# Editing a nanobody against a WGR domain-containing protein

The starting design is a 118-residue nanobody (VHH) directed at a WGR domain-containing protein from Aliarcobacter lanthieri, of which the sequence below may be one domain.

Starting design: QVKLEESGGGLVQAGGSLRLSCAASGRTSSIFLLGWFRQTPGKERELVAAIITKDGYTHYADSVKGRFTISRDNAKSTVYLQMNSLKPEDTAVYYCAALFSESFQWYWGPGTQVTVSS

Target: MTVVLKKSVNKNERYYNISILANLFGDYIVERIFGNTRYSSPTGHLKSIFTNKKEAYSYLEKILSSKIKKGYKIFSSSIDTNYEHKRNI

This is the structural model for those sequences.
Amino acid sequence: MTVVLKKSVNKNERYYNISILANLFGDYIVERIFGNTRYSSPTGHLKSIFTNKKEAYSYLEKILSSKIKKGYKIFSSSIDTNYEHKRNI
Amino acid sequence: QVKLEESGGGLVQAGGSLRLSCAASGRTSSIFLLGWFRQTPGKERELVAAIITKDGYTHYADSVKGRFTISRDNAKSTVYLQMNSLKPEDTAVYYCAALFSESFQWYWGPGTQVTVSS
Repeated sequence: MTVVLKKSVNKNERYYNISILANLFGDYIVERIFGNTRYSSPTGHLKSIFTNKKEAYSYLEKILSSKIKKGYKIFSSSIDTNYEHKRNI
Repeated sequence: QVKLEESGGGLVQAGGSLRLSCAASGRTSSIFLLGWFRQTPGKERELVAAIITKDGYTHYADSVKGRFTISRDNAKSTVYLQMNSLKPEDTAVYYCAALFSESFQWYWGPGTQVTVSS
């Protein structure tokens, strides 16, 4: 489950990818990978581990809100579904 | 669960205007972000405009700033996209989208076609 954020400043494009994964031990890992799209390697890679699902998603919401307010634009994640004429799940 | 229903799409000449509406129903209190994406064939969906539901903060893609305005009727959980000064490159399927805070998953409307002729 990943949300991709991008921000352009002149000729530079920065990215900020946020994902959440549950591991086999029941922990929730919030992973943040960010950098400049010009380079093949990210400039930062952070992991935060939560034993509580609610805390993990609250953390994600806080980060996402902060980045949107700083001018990052949301791109659709690769997780996707087109729910055309279907009920939400 | 959330149901999203769009309306207002259609064919319009360049320079014209359209207003899109999206009615959200169901568990709308769990929506973190509500807004509009658009997609052309062969490309990823791109954000057009969105509102953060808790504080009403609005956000726009650079390509639509000054031309498009997003607004919200909080009483009805309806979001609107006023599209002015339309260009042929605005031609796309426009999707209402909601990001759920509990699951961090996107919910999408069925989409509405906007076609801008030159």

All structures and outcomes here are computed predictions, untested by experiment. Numbering is sequential along each chain and follows no antibody scheme.

The nanobody sits across a target helix and its neighboring strands. Phe32 in CDR1 lies against target Glu61, Leu64 and Ser65, while Phe104 in CDR3 meets target Met1, Val3, Tyr57, Leu60 and Leu64. In CDR2, Ile52 covers target Ser65 and Ile68, His59 touches target Ile68 and Gly71, and Asp55 and the binder's own Tyr57 both engage target Lys69. Binder Leu33, Phe37, Leu47 and Trp106 gather around target Ile74, and binder Asp62 forms a salt bridge with target Lys73.

Each candidate is compared with its parent, the best design so far.

## Candidate 1: F32N/K54E

F32N/K54E is predicted to bind worse than the starting design. Asparagine replaces the ring lying against target Glu61, Leu64 and Ser65, and CDR2 Lys54, which grazes target Glu61, becomes an acid. The candidate has no reliable pose, so lost packing and charge repulsion are only plausible causes. Neither edit is kept.

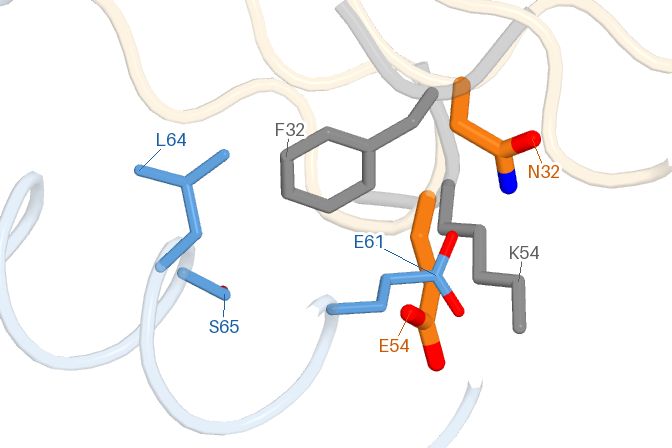
F32N/K54E laid onto the parent's pose, with old side chains gray, new ones orange and target Glu61, Leu64 and Ser65 blue. Dashes in these pictures mark polar contacts in a single prediction; some don't hold up in repeat predictions, and the text doesn't count them.

## Candidate 2: S101L/E102F

S101L/E102F is a predicted loss. In the parent's CDR3, Ser101 brushes target Tyr57 and Glu61, and Glu102 brushes target Lys53 and Tyr57. Two bulky hydrophobic groups may suit this partly charged surface poorly, but the model cannot place the candidate with confidence. The parent stands.

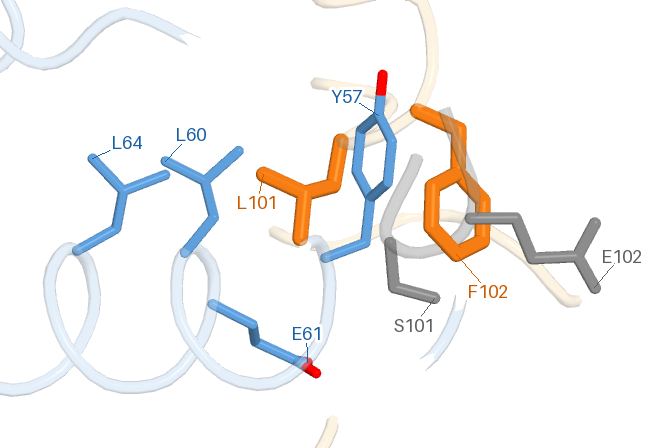
S101L/E102F beside target Tyr57, Leu60, Glu61 and Leu64.

## Candidate 3: Y57R/S101A

Y57R/S101A is inferior by the score and is dropped. Binder Tyr57 rests on target Lys69, so arginine would exchange an aromatic face for a like charge beside that lysine. Alanine removes a hydroxyl near target Glu61. The first change seems the likelier cause, though the new contacts are uncertain.

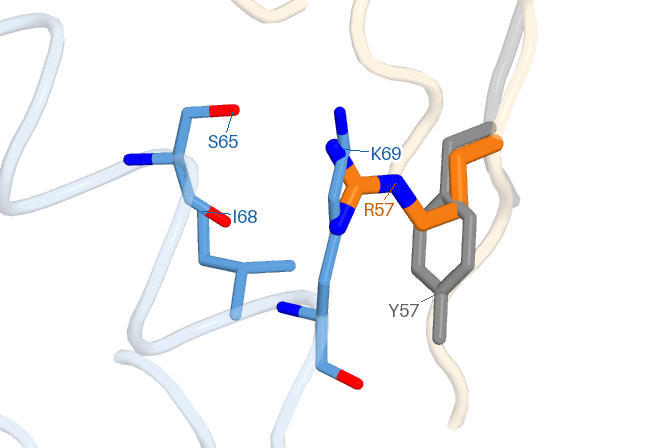
Y57R laid onto the parent's pose, with target Ser65, Ile68 and Lys69.

## Candidate 4: D55L/S103R

With D55L/S103R, the nanobody is less likely to bind, by the model. Leucine cannot keep Asp55's salt bridge to target Lys69, and arginine adds bulk and charge where Ser103 only skims target Met1 and Tyr57. Either could matter, and no dependable pose emerges. The parent is unchanged.

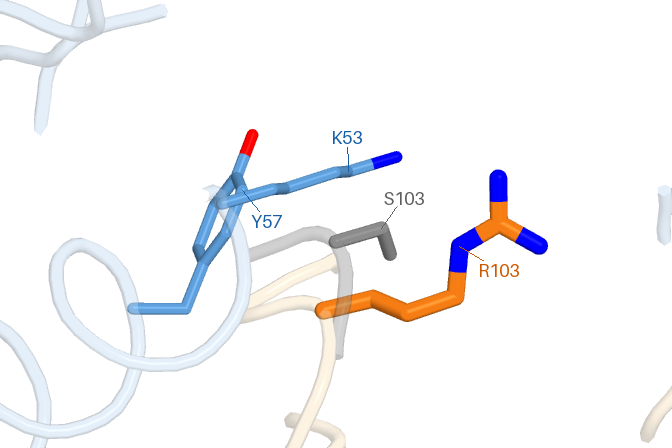
S103R laid onto the parent's pose, with target Lys53 and Tyr57.

## Candidate 5: F32L/D55S

F32L/D55S is computed to be unfavorable. Leucine stays hydrophobic but offers the target helix less surface than Phe32, while serine stays polar but lacks the charge that pairs with target Lys69. These partial likenesses may not be enough. The candidate's placement is unresolved, and it is set aside.

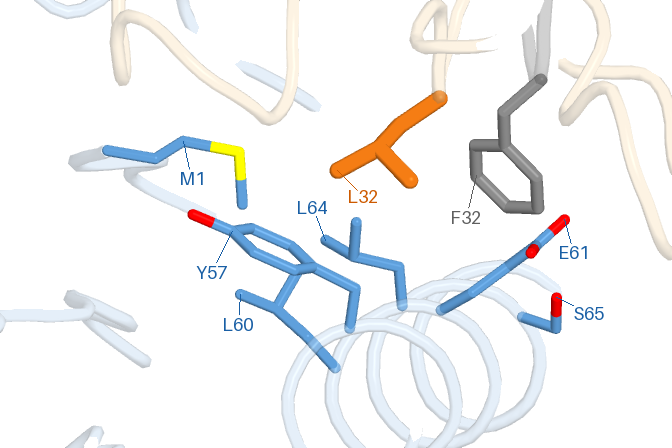
F32L with target Met1, Tyr57, Leu60, Glu61, Leu64 and Ser65.

## Candidate 6: D55G/E102D

D55G/E102D is predicted to bind worse and is not kept. Glycine deletes the side chain bridging to target Lys69 and may loosen CDR2, whereas Asp102 merely shortens an acid at the edge of the site. No trustworthy pose results. All three replacements of Asp55 accompany losses, suggesting that its charge matters, although none is tested alone.

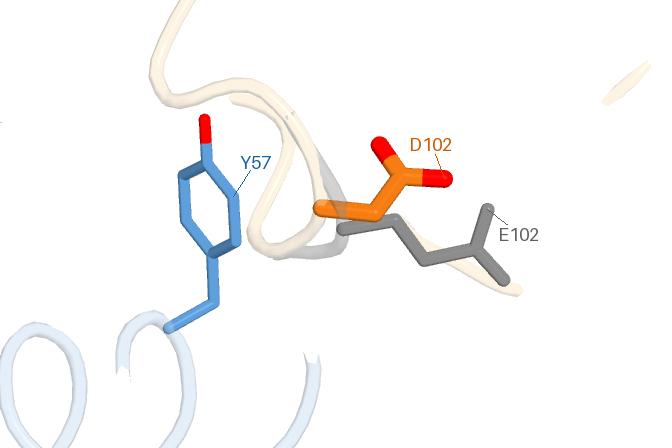
E102D next to target Tyr57.

## Candidate 7: F32W/Y107A

The score ranks F32W/Y107A as inferior, leaving the parent in place. Tryptophan may be too large for Phe32's seat on target Glu61, Leu64 and Ser65. Binder Tyr107 has no consistent contact with the target, but could support the shape of CDR3. Without a credible pose, both readings remain guesses.

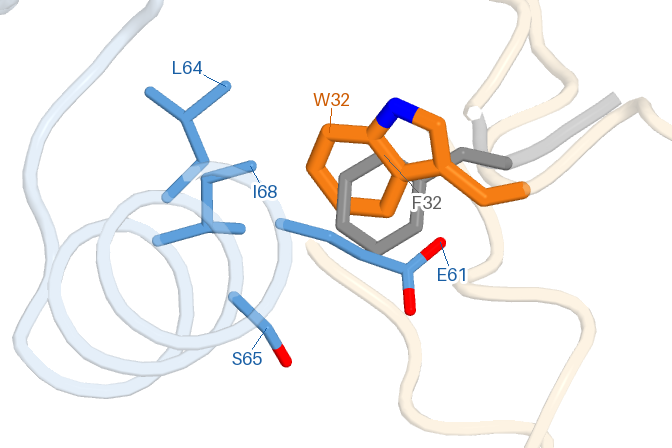
F32W with target Glu61, Leu64, Ser65 and Ile68.

## Candidate 8: Y57Q/F104V

Y57Q/F104V gives a predicted loss and is discarded. Glutamine removes the ring against target Lys69, and valine is probably too short to fill Phe104's place among target Met1, Val3, Tyr57, Leu60 and Leu64. The model finds no convincing arrangement, and the two effects cannot be separated.

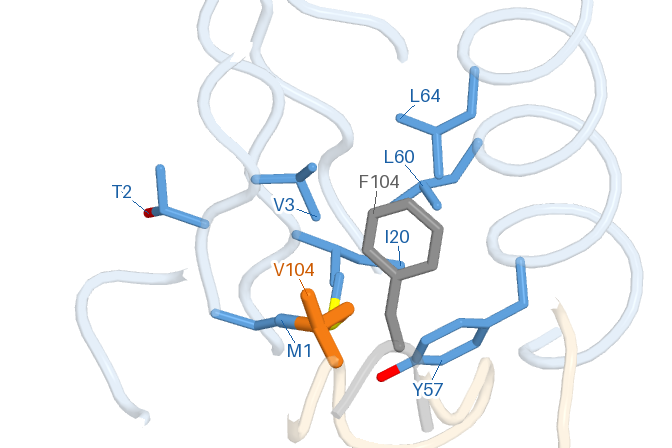
F104V with target Met1, Val3, Ile20, Tyr57, Leu60 and Leu64.

## Candidate 9: L99M/E102S

L99M/E102S is predicted to bind better. In CDR3, Leu99 grazes target Leu64, whereas Met99 grazes target Ser77. Ser102 keeps the glutamate's faint contacts with target Lys53 and Tyr57. The pose shifts: binder Leu33 gains target Ile68, while binder Phe37 loses target Ile74 and binder Phe104 loses target Val3. Flexible methionine may let the loop settle differently, but the contacts do not clearly explain the gain. This candidate becomes the parent.

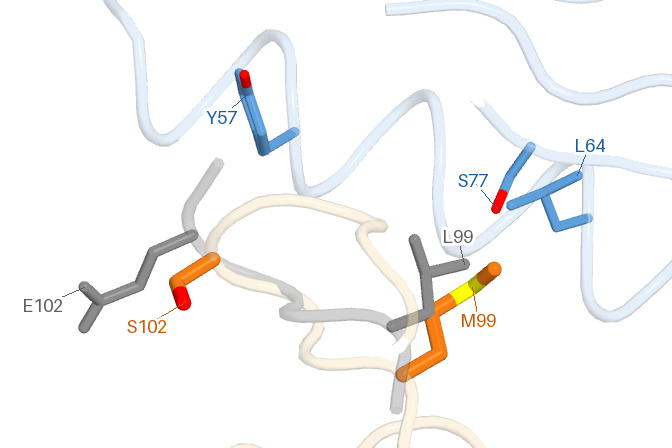
L99M/E102S with target Tyr57, Leu64 and Ser77.

## Candidate 10: S101R/W106L

S101R/W106L brings a large predicted gain. Where Ser101 hardly reaches target Glu61, Arg101 lies against it and forms a salt bridge. Trp106, hydrogen-bonded to target Ser77 in the parent, gives way to a leucine that packs against the same residue.

Framework residues Phe37, Glu44 and Leu47 gain contacts with target Ile74, Phe75 and Lys73, respectively, while binder Leu33 loses target Ile68 and binder His59 loses target Lys73. The new charge pair may help, and the smaller leucine may let the framework approach, but neither edit is isolated. Both carry forward.

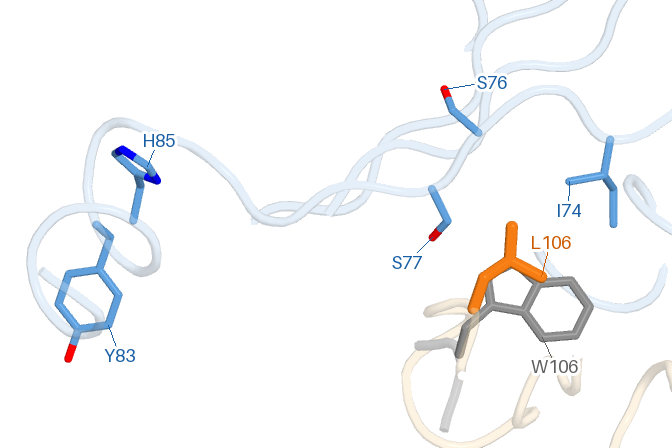
W106L with target Ile74, Ser76, Ser77, Tyr83 and His85.

## Candidate 11: Y57F/S102D

Y57F/S102D is about level with the parent by the score. Phe57 covers target Ile68 and Lys69 as the tyrosine does, and Asp102, like serine, only brushes target Tyr57. The hydroxyl at binder position 57 therefore looks dispensable as long as the ring remains. The parent is retained.

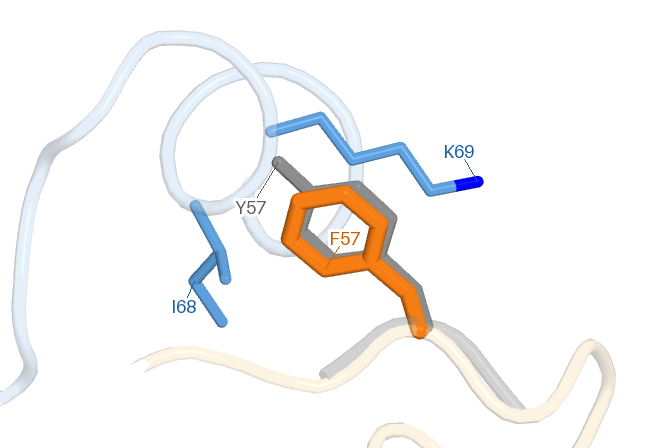
Y57F beside target Ile68 and Lys69.

## Candidate 12: K54H/Q105S

K54H/Q105S is computed to be strongly unfavorable and is rejected. His54 loses the lysine's light touch on target Glu61. In CDR3, Gln105 rests against target Ile79, while the shorter serine only grazes target Ser77. Lost reach at 105 and less positive charge near the target's glutamate could both contribute.

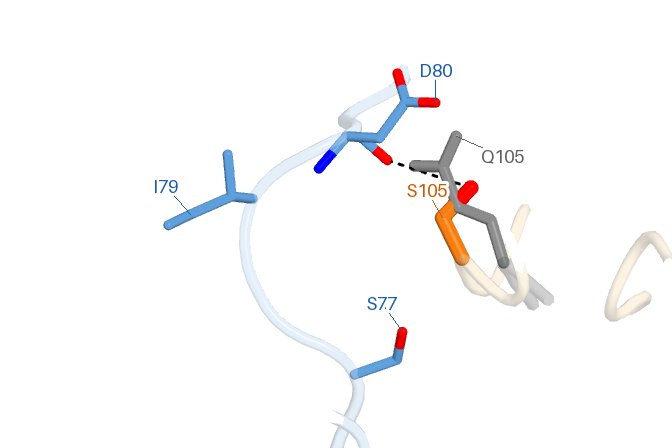
Q105S with target Ser77, Ile79 and Asp80.

## Candidate 13: F32Y/I52A

F32Y/I52A makes binding far less likely, by the model. Tyrosine adds a hydroxyl to the ring that meets target Glu61, Leu64 and Ile68 in the parent. Alanine removes most of the side chain covering target Ser65 and Ile68. Packing on the helix may suffer at both places, though no reliable pose shows how. The parent stays.

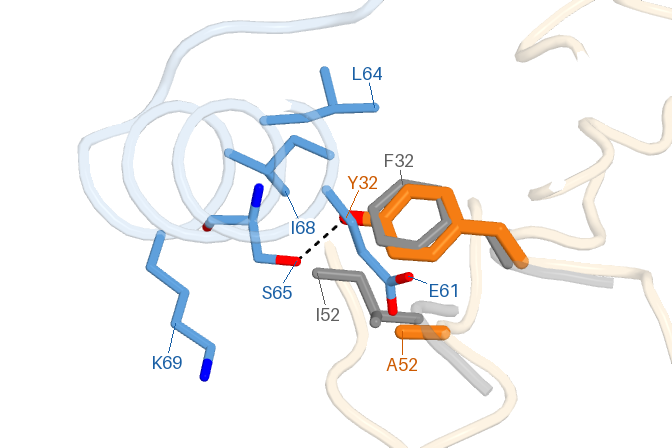
F32Y/I52A with target Glu61, Leu64, Ser65, Ile68 and Lys69.

## Candidate 14: I52F/Y57M

I52F/Y57M is far inferior by the score. Phenylalanine may crowd the space Ile52 occupies on target Ser65 and Ile68, while methionine replaces the flat ring over target Ile68 and Lys69 with a flexible chain. The new contacts cannot be assigned confidently, and neither edit is kept.

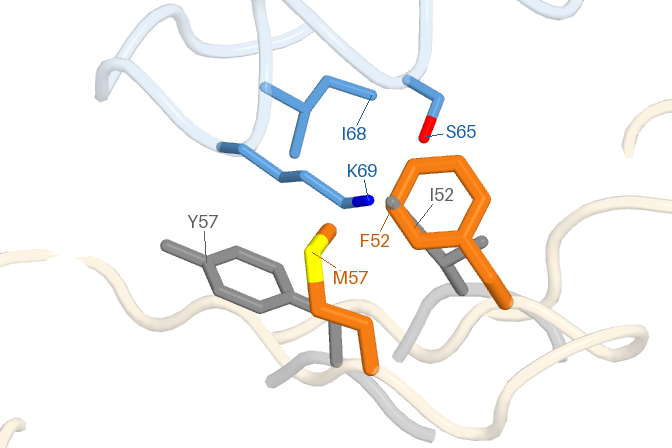
I52F/Y57M with target Ser65, Ile68 and Lys69.

## Candidate 15: F32L/S103A

A large predicted loss follows F32L/S103A, so the parent remains. Phe32 lies on target Glu61, Leu64 and Ile68, whereas Ser103 only skims target Met1 and Tyr57. The candidate's pose is uncertain. F32L now accompanies losses with two different partners, which points toward the missing ring without proving it responsible.

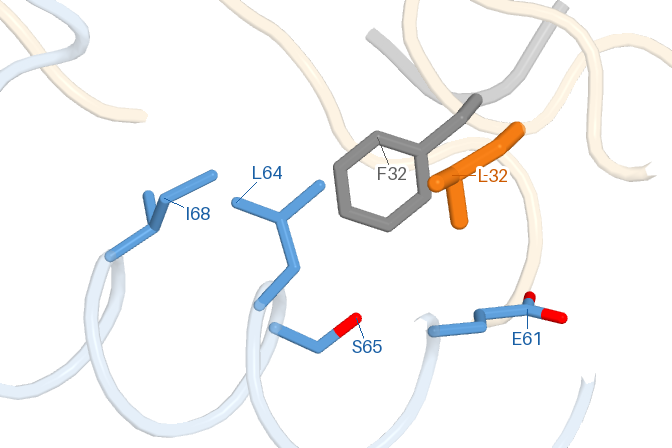
F32L with target Glu61, Leu64, Ser65 and Ile68.

## Candidate 16: T53W/S103D

T53W/S103D is superior by the score. Neither threonine nor tryptophan at CDR2 position 53 holds a steady contact, and Asp103 touches target Met1 and Tyr57 as lightly as serine does. Binder Ile52, however, gains packing on target Lys69. Its bulky new neighbor may adjust the loop, but the edited residues' own contacts do not explain the result. Both edits pass into the new parent.

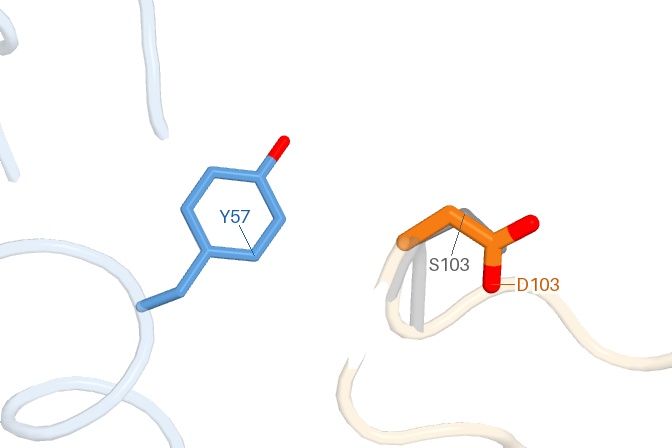
S103D near target Tyr57.

## Candidate 17: I52A/Q105Y

I52A/Q105Y is predicted to bind worse and is not adopted. Ala52 loses all of the isoleucine's packing on target Ser65, Ile68 and Lys69. Tyr105 keeps the glutamine's contact with target Ile79 and adds target Met1, which apparently fails to make up for the gap on the helix.

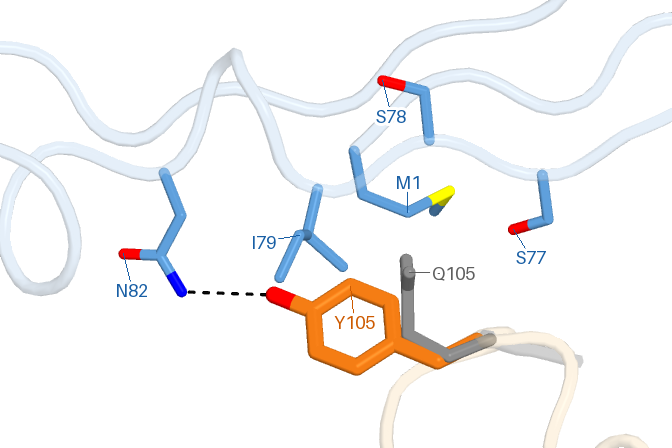
Q105Y with target Met1, Ser77, Ser78, Ile79 and Asn82.

## The final design: T53W/L99M/S101R/E102S/S103D/W106L

Candidate 16 is the best overall. It has a confidently modelled interface and is predicted to bind far better than the starting design.

Final sequence: QVKLEESGGGLVQAGGSLRLSCAASGRTSSIFLLGWFRQTPGKERELVAAIIWKDGYTHYADSVKGRFTISRDNAKSTVYLQMNSLKPEDTAVYYCAAMFRSDFQLYWGPGTQVTVSS

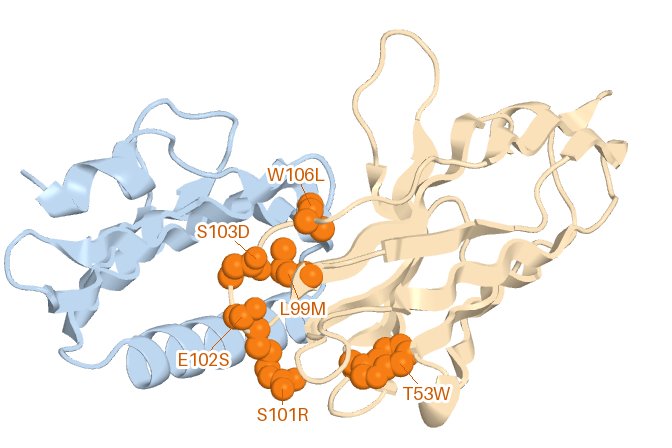
The final complex, with the target pale blue, the binder pale orange and side chains that differ from the start as orange spheres.

## What this target wants from a binder

The predictions favor closely fitted hydrophobic side chains along the target helix. Binder Phe32 spans target Glu61, Leu64, Ser65 and Ile68, and binder Ile52 covers target Ser65, Ile68 and Lys69. Binder Phe104 lies among target Met1, Tyr57, Leu60, Glu61 and Leu64, with a backbone hydrogen bond to target Ser77. At binder position 57, either tyrosine or phenylalanine appears to suit target Ile68 and Lys69.

They also favor complementary charges, with Asp55 facing target Lys69 and Arg101 facing target Glu61, although the latter pair shows only packing in the final model. On the strands and adjoining loop, binder Met99 meets target Val3 and Ile74, Leu106 meets target Ser76 and Ser77, and Gln105 is long enough to reach target Ile79. Framework Phe37, Glu44 and Leu47 cover target Lys73 through Phe75.

The predictions argue against replacing Phe32, resizing Ile52, removing the acid at 55 or the ring at 57, and shortening binder residues 104 or 105. Small polar or acidic side chains appear acceptable at the peripheral binder positions 102 and 103. Because every candidate pairs two edits, each of these single-position preferences remains an inference.